The target was a DUF2505 domain-containing protein from Parasphingopyxis.

Target sequence: MGKKSSHSHDFSQSVDAVYAGFTDADIVRAKLEALGSRDIEIEIAKEDGVTTVTIDRTVPVNVSGSMKAMVGDSQKVRQTERWEGEAGGPYSATVDIEPVGVPASMHGETTLSADGDGCACVATMEARCTIPLMGGKVEKMMIGDSDTKIAQEFAYIAQHC

Starting minibinder sequence: MDEEKEEAVREFLEMVRELKRARREDPPFTEQIFRFVLAFLYRRFSDELGWDDEDLARYWRAA

Modelled complex:
Amino acid sequence: MGKKSSHSHDFSQSVDAVYAGFTDADIVRAKLEALGSRDIEIEIAKEDGVTTVTIDRTVPVNVSGSMKAMVGDSQKVRQTERWEGEAGGPYSATVDIEPVGVPASMHGETTLSADGDGCACVATMEARCTIPLMGGKVEKMMIGDSDTKIAQEFAYIAQHC
Amino acid sequence: MDEEKEEAVREFLEMVRELKRARREDPPFTEQIFRFVLAFLYRRFSDELGWDDEDLARYWRAA
């Protein structure tokens, strides 16, 4: 069926604490480093109520040593998130993730809402890949990989924010 | 007989055959695209099906 996913998570932290997990440069860098990224460059720009987080990084491929010669060990990725919202929430964002040099991308949306003393988070992702004949299967694999990485990011935020 | 395993093997072989063909025959198909697709293929079958490097190499050669 489609190449989309949806994730929800109830954080015990406030909506503003969780929001910092996505938009505070120091927290974002630590999160990405903990998940294996290298060469991380983060730019944050605020204009007209929109906070734009742009991340360039090298992501590990996580292939066993015997196959590294064929596959390589990393992929450069550009990620752009555009956040809107005010203190106390709700916050919402678009997310675009673009591996460098390949005709594939992820597009997503995230919402953060206050839920009592905590925060309800909903994230959706969609994969697009235009490689002839293989694109649909690659999109499915990209979604599976994204599901794992989103779970890891949520766990990091729950533990450190 | 495990029908899901047979389907997984068939899917892997189909993807590998197409990947080998595209690398050989499609001028826009770059080495970076090859590596990108292969990485996902290996992670999927390693992570989701428990295939080790020997399984992956065996089926890679068979395609």

Every statement about binding is a prediction drawn from a modeled interface, so neither structures nor outcomes were measured.

## Mutant 1

R35V/R43M, both in binder helix 2, gave a large predicted loss against the starting design, which remained the running best. R35 had rested against target V71, and R43 had formed a salt bridge with target D145. The mutant could not be placed reliably on the target. Valine has a short reach and methionine cannot pair with a carboxylate, so either replacement may have contributed.

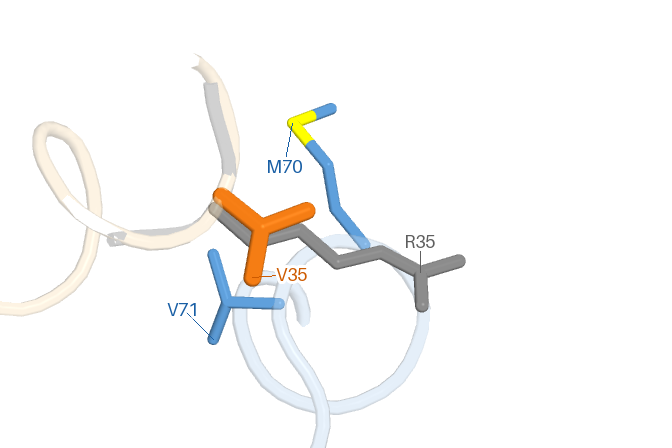
Binder replacement R35V near target M70 and V71, with the old side chain in gray, the new one in orange and target residues in blue. These views use one predicted model apiece and draw its polar contacts as dashes; a bond that most other predictions lack is treated as absent in the text.

## Mutant 2

E11W/E18V, in helix 1, scored far below the running best in predicted binding. Binder E11 had only grazed target K137, while E18 had lain against target M134. No dependable complex emerged to show the new contacts. Removing acidic side chains near a target lysine may have cost some attraction, and valine is also poorly suited to helices.

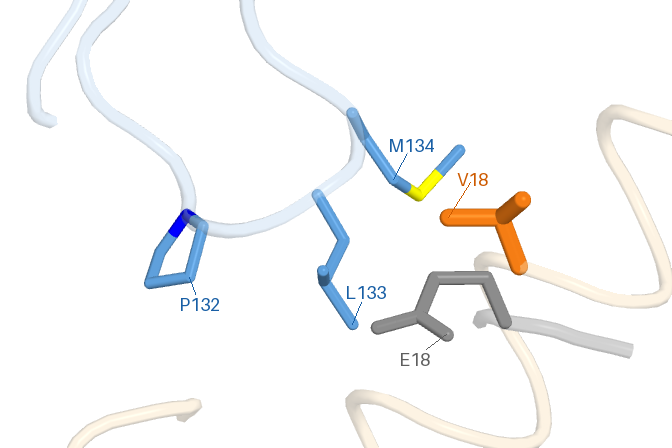
Binder replacement E18V beside target P132, L133 and M134.

## Mutant 3

V37L/Y42W was predicted to be damaging and was not kept. In helix 2, binder V37 had contacted target V138, and Y42 had contacted target M67. Both replacements added bulk while remaining compatible with nonpolar partners. The mutant's position on the target was uncertain, so neither could be singled out as the cause.

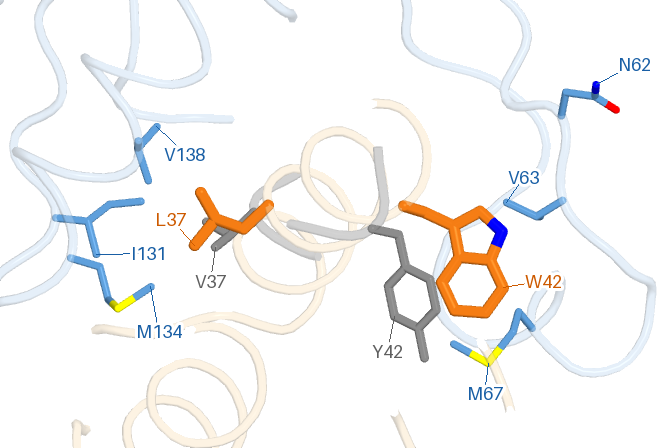
Binder replacements Y42W and V37L with target N62, V63, M67, I131, M134 and V138.

## Mutant 4

A22F/F40Y/D53S/W60F was computed to be unfavorable, leaving the running best unchanged. In helix 1, binder F22 reached target P132, L133 and M134, where alanine had only brushed M134. In helix 2, Y40 kept the contacts of F40 with target M141, M142 and D145. In helix 3, S53 preserved the hydrogen bond to target S64, and F60 still met target M70.

Elsewhere, binder A57 gained target M67, but binder F29 lost target M134 and binder F36 lost target M142. The contacts did not clearly explain the outcome, although F22 may have displaced F29.

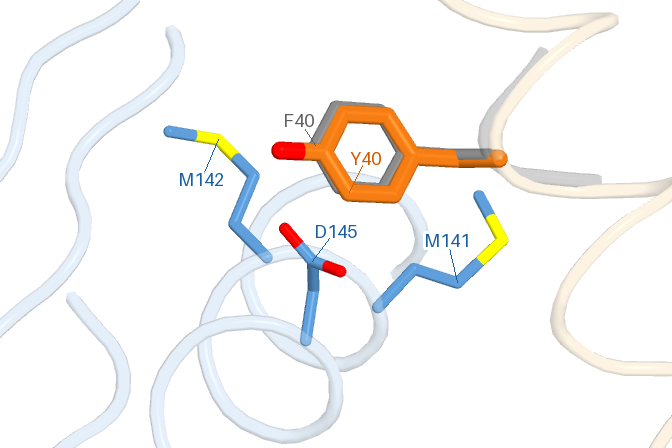
Binder replacement F40Y next to target M141, M142 and D145.

## Mutant 5

A large predicted loss followed Q32F/I33M, near the beginning of helix 2, and the pair was dropped. Binder Q32 had hydrogen-bonded to the backbone of target V100 and leaned on G101, while I33 had nestled against target V102, P103 and I131. The binding mode became unresolved. Phenylalanine cannot make that hydrogen bond, and the longer methionine may have fitted the target loops poorly.

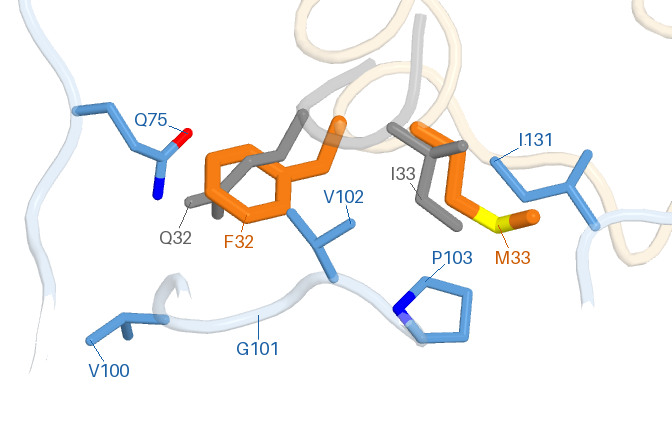
Binder replacements I33M and Q32F among target Q75, V100, G101, V102, P103 and I131.

## Mutant 6

E11L/F29L/L38I/R43G was predicted to be severely damaging and was discarded. Besides altering the peripheral binder E11, it changed loop residue F29, which had covered target I131 and M134, and helix 2 residue L38, which had met target M70 and V71. It also removed the side chain that paired binder R43 with target D145. No reliable arrangement was found. Glycine may have weakened the helix, but the effects could not be separated.

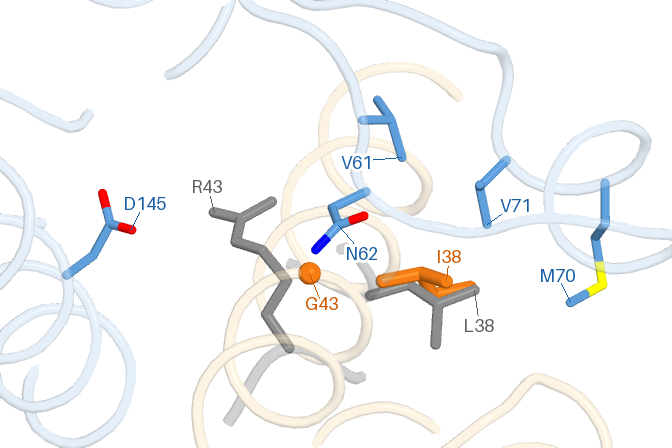
Binder replacements L38I and R43G with target V61, N62, M70, V71 and D145.

## Mutant 7

E18Q/L41F scored below the running best in predicted binding and was not retained. Binder E18 in helix 1 had touched target M134, and L41 in helix 2 had touched target M141. The mutant gave no trustworthy complex. Glutamine keeps the shape of glutamate, so the lost charge or crowding by the phenylalanine ring were plausible causes.

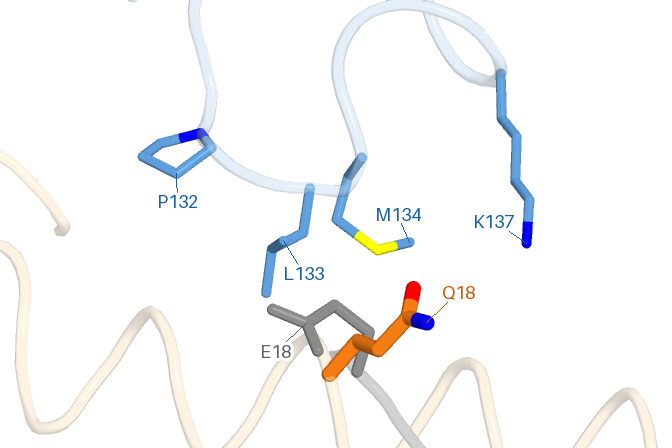
Binder replacement E18Q near target P132, L133, M134 and K137.

## Mutant 8

E14M/F34L/R35E/F40I was computed to be strongly unfavorable and was set aside. Binder E14 in helix 1 had formed a salt bridge with target K137. In helix 2, F34 had contacted target M70, R35 had contacted V71, and F40 had spanned M141, M142 and D145. The placement of the mutant was uncertain. Losing a charge pair, reversing another charge and trimming aromatic side chains may together have disturbed too much of the interface.

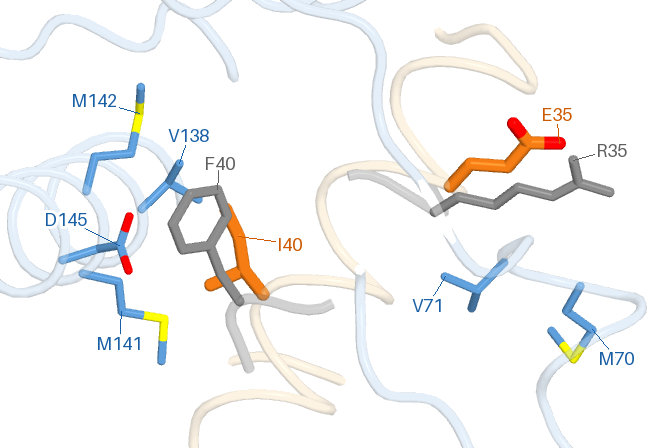
Binder replacements R35E and F40I with target M70, V71, V138, M141, M142 and D145.

## Mutant 9

E18V/F36M produced a large predicted loss, so the starting design stayed the running best. Binder F36 in helix 2 had occupied a nonpolar site formed by target P99, V102, A104 and M142. No convincing complex was obtained. Flexible methionine may fill that site less well than a rigid ring, although E18V, beside target M134, had also been present in mutant 2 and could have shared the responsibility.

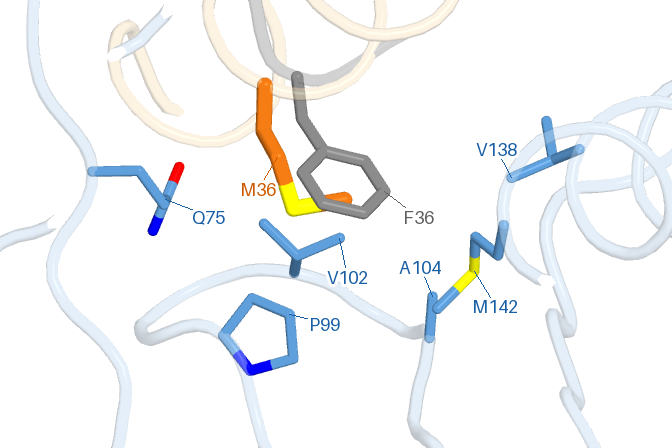
Binder replacement F36M surrounded by target Q75, P99, V102, A104, V138 and M142.

## Mutant 10

F40K/R44Y, in helix 2, gave a large predicted gain and became the running best. Binder K40 gave up the contact of F40 with target M141 but kept M142 and formed a salt bridge with D145, despite lying near target K149. Binder R44 had sat close to the like-charged target K140, whereas Y44 hydrogen-bonded to that lysine and lay against both it and M141. Binder E11 also gained a salt bridge with target K140.

The pair apparently matched the charges of this target helix better, moving a positive group away from a lysine and toward an aspartate. Neither replacement was tested alone.

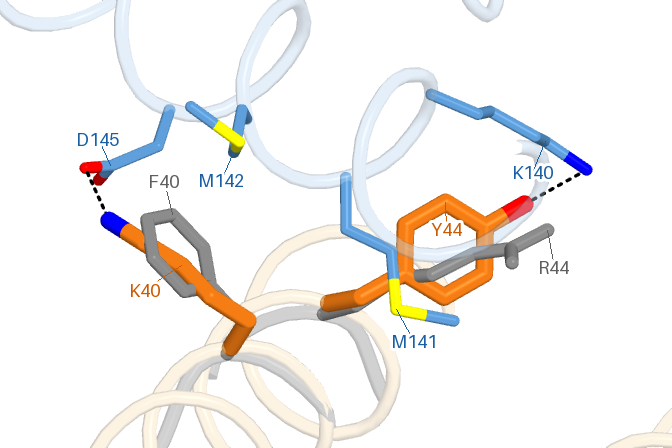
Binder replacements F40K and R44Y facing target K140, M141, M142 and D145.

## Mutant 11

I33A/V37L/R43Q/D47Q, all in helix 2, was predicted to be advantageous and was carried forward as the running best. Binder A33 only skimmed target G101 and P103, giving up the packing of isoleucine, while L37 extended beyond target V138 to I131 and M134. Binder R43 had by then been only marginally near target V61 and D145; Q43 hydrogen-bonded to D145 and lay against N62 and M141. Q47 made faint contact with target N62 and M141, where aspartate had made no steady contact.

In helix 1, binder E11 switched its salt bridge from target K140 to K137, and E14 lost its own with K137. Binder E14 and M15 gained target L133 as E18 left it. V37L had accompanied a predicted loss in mutant 3, so its value may depend on context, perhaps on room freed by A33.

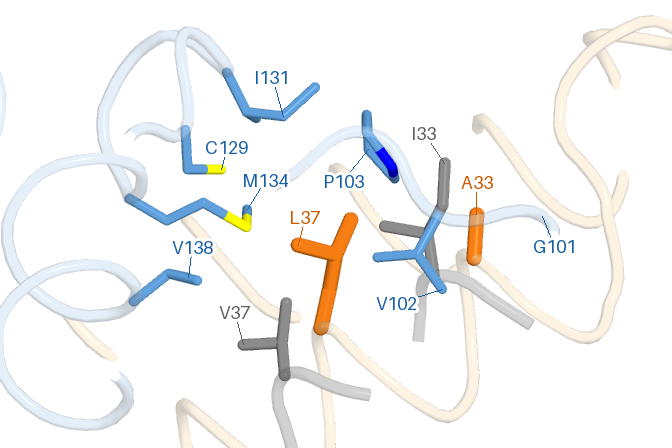
Binder replacements V37L and I33A with target G101, V102, P103, C129, I131, M134 and V138.

## Mutant 12

Q43M/L56M scored below the running best in predicted binding and was not adopted. Binder M43 retained target M141 but lost N62 and the hydrogen bond to D145. In helix 3, M56 contacted target M67 as leucine had. Binder K40 also lost its salt bridge with target D145, and binder D53 its hydrogen bonds to target S64 and S66. These polar losses seemingly outweighed new contacts of binder Q32 with target K76 and V100, and of binder F36 with target Q75.

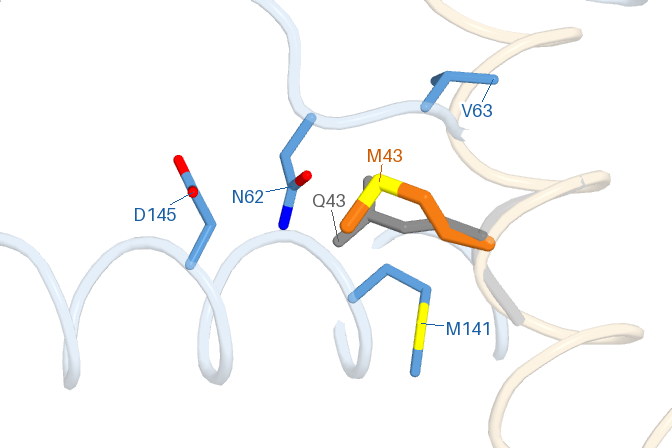
Binder replacement Q43M near target N62, V63, M141 and D145.

## Mutant 13

F36V/E48Q, in helix 2, was computed to be highly unfavorable and was dropped. Binder F36 had filled the site at target P99, V102, A104 and M142, while E48 had paired with target K140 and touched M141. The modeled complex was unreliable. Valine probably left the site underfilled, consistent with mutant 9, but glutamine also removed the charge needed for a salt bridge.

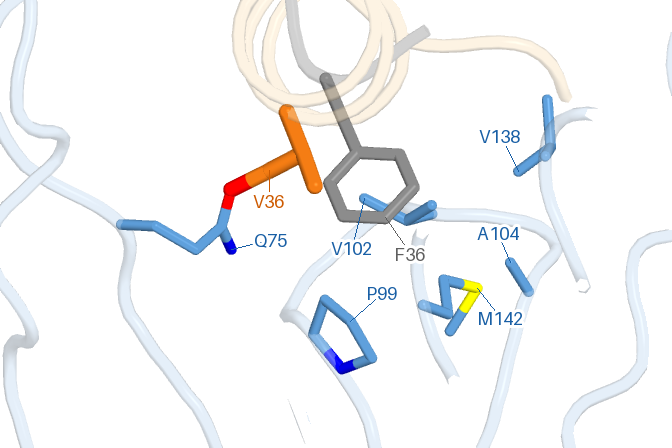
Binder replacement F36V amid target Q75, P99, V102, A104, V138 and M142.

## Mutant 14

L19N/Q43V brought a large predicted loss, and the running best was unchanged. Binder L19 in helix 1 had given target M134 a nonpolar partner, and Q43 had bonded to target D145 beside N62 and M141. No well-defined binding mode remained. Asparagine is a poor match for methionine, and the valine side chain cannot donate a hydrogen bond, so both replacements may have mattered.

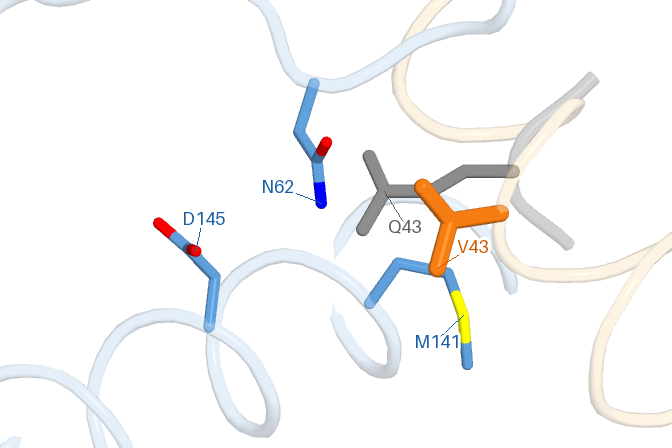
Binder replacement Q43V beside target N62, M141 and D145.

## Mutant 15

R10A/W60S scored above the running best in predicted binding and took its place. Binder position 10, in helix 1, had no steady target contact before or after. In helix 3, W60 had rested on target M70, which serine scarcely reached. Binder F36 gained target Q75 and binder K40 regained target M142, while binder L37 lost target M134. The replaced residues' own contacts did not explain the gain, though removing the bulky tryptophan may have let helix 2 settle differently.

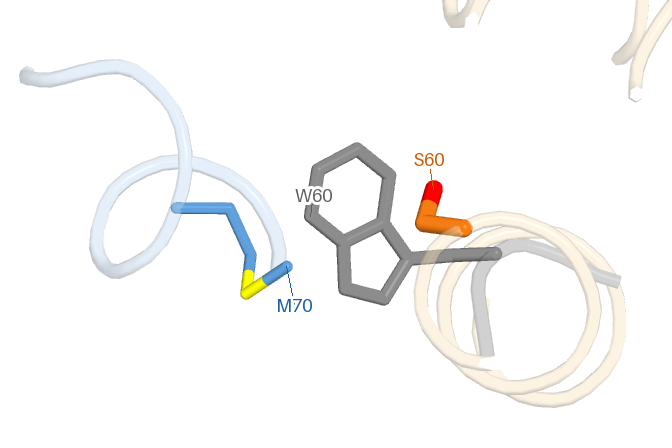
Binder replacement W60S near target M70.

## Mutant 16

E14I/L19K/R35K/F45L was predicted to be very damaging and was not kept. Binder I14 lost target L133, and K19 left target M134 for a glancing contact with M70. In helix 2, K35 still met target V71, but L45 lost the contact of F45 with target K137. Binder M15 also parted from target L133 and K137, and binder F36 from target Q75.

New contacts arose from binder E7 and A8 to target K137, and from binder E11 to target M134. This suggested that helix 1 had shifted at the expense of its nonpolar packing.

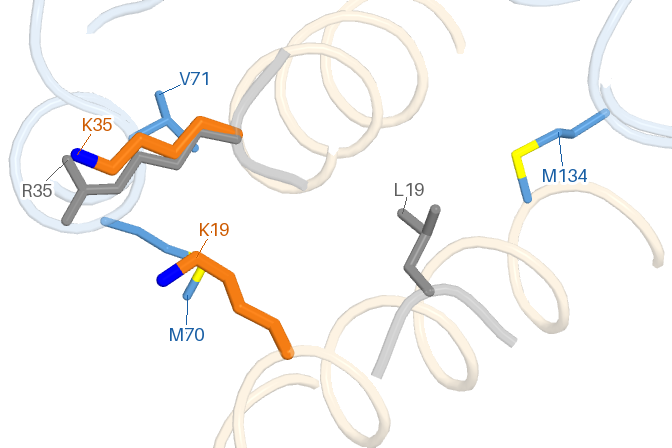
Binder replacements R35K and L19K with target M70, V71 and M134.

## Mutant 17

M15F/A57E gave a predicted loss and was discarded. Binder M15 in helix 1 had spanned target L133, M134 and K137, whereas F15 kept only M134. In helix 3, E57 made fuller contact with target M67 than alanine had. Binder K40 lost target M142, and binder F45 lost target K137. The rigid ring may have followed this surface less well than methionine, although the added charge at position 57 could also have counted.

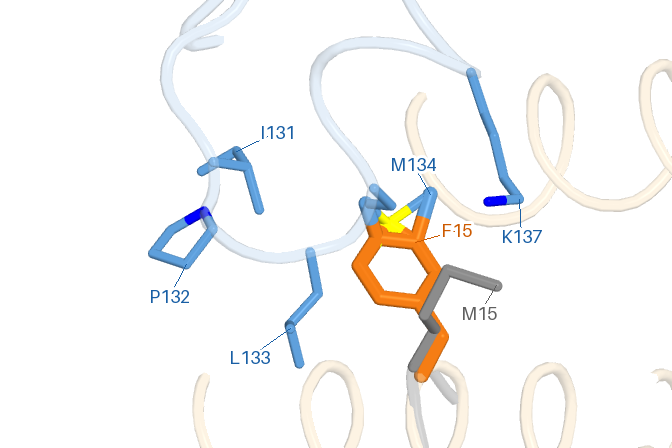
Binder replacement M15F near target I131, P132, L133, M134 and K137.

## Mutant 18

R35K/K40E, in helix 2, fell far below the running best in predicted binding and was not retained. Binder K35 preserved the contact with target V71. E40 still touched target V138 but lost M142 and the salt bridge with D145. Binder Q43 also lost its hydrogen bond to target D145, while binder Q32 gained one to target Q75. Repulsion between E40 and the target aspartate was the likeliest explanation, although R35K was never tested alone.

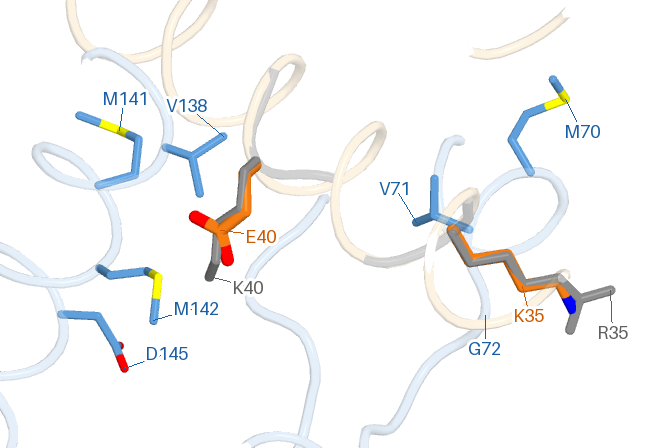
Binder replacements K40E and R35K with target M70, V71, G72, V138, M141, M142 and D145.

## Final design

Mutant 15 was the best overall, carrying R10A/I33A/V37L/F40K/R43Q/R44Y/D47Q/W60S. It scored far above the starting design in predicted binding, and its interface was modeled with confidence.

Final minibinder sequence: MDEEKEEAVAEFLEMVRELKRARREDPPFTEQAFRFLLAKLYQYFSQELGWDDEDLARYSRAA

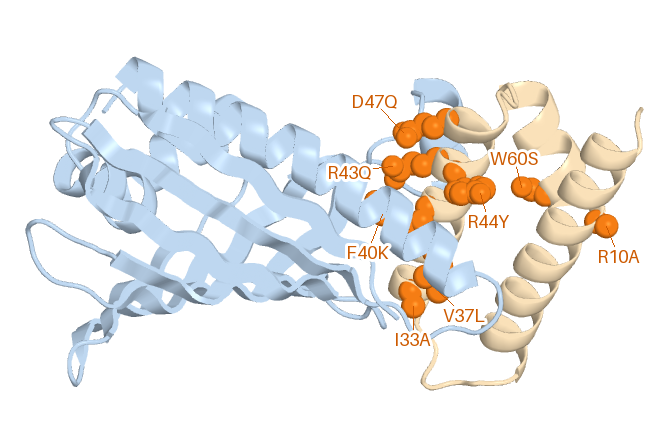
The final complex, with the target in pale blue, the binder in pale orange and side chains that differ from the start as orange spheres.

The predictions favored a binder whose helix 2 combined nonpolar packing with well-matched charges. Binder F36 supplied an aromatic ring for target P99, V102 and M142, and L37, alongside a small A33, reached target I131 and V138. Target D145 was best served by lysine at binder position 40 and a hydrogen-bonding glutamine at 43. The target helix bearing K137, K140 and M141 suited aromatic residues at binder positions 44 and 45 and glutamates at 11 and 48.

On the flanks, the favored design covered target M134 with the aliphatic binder residues M15, L19 and L41. Binder R35, L38, A39, Y42 and L56 lined the patch formed by target M67, M70 and V71, while binder D53 hydrogen-bonded to target S64 and S66. Bulk at binder position 60 appeared unnecessary.

The predictions disfavored mutants with an acidic residue at binder position 40, no side-chain hydrogen-bond donor at 43, a nonaromatic residue at 36, a polar residue at 19 or a ring at 15. A positive charge beside target K140 also seemed worth avoiding. Because every mutant combined replacements, these preferences remain inferences about individual positions.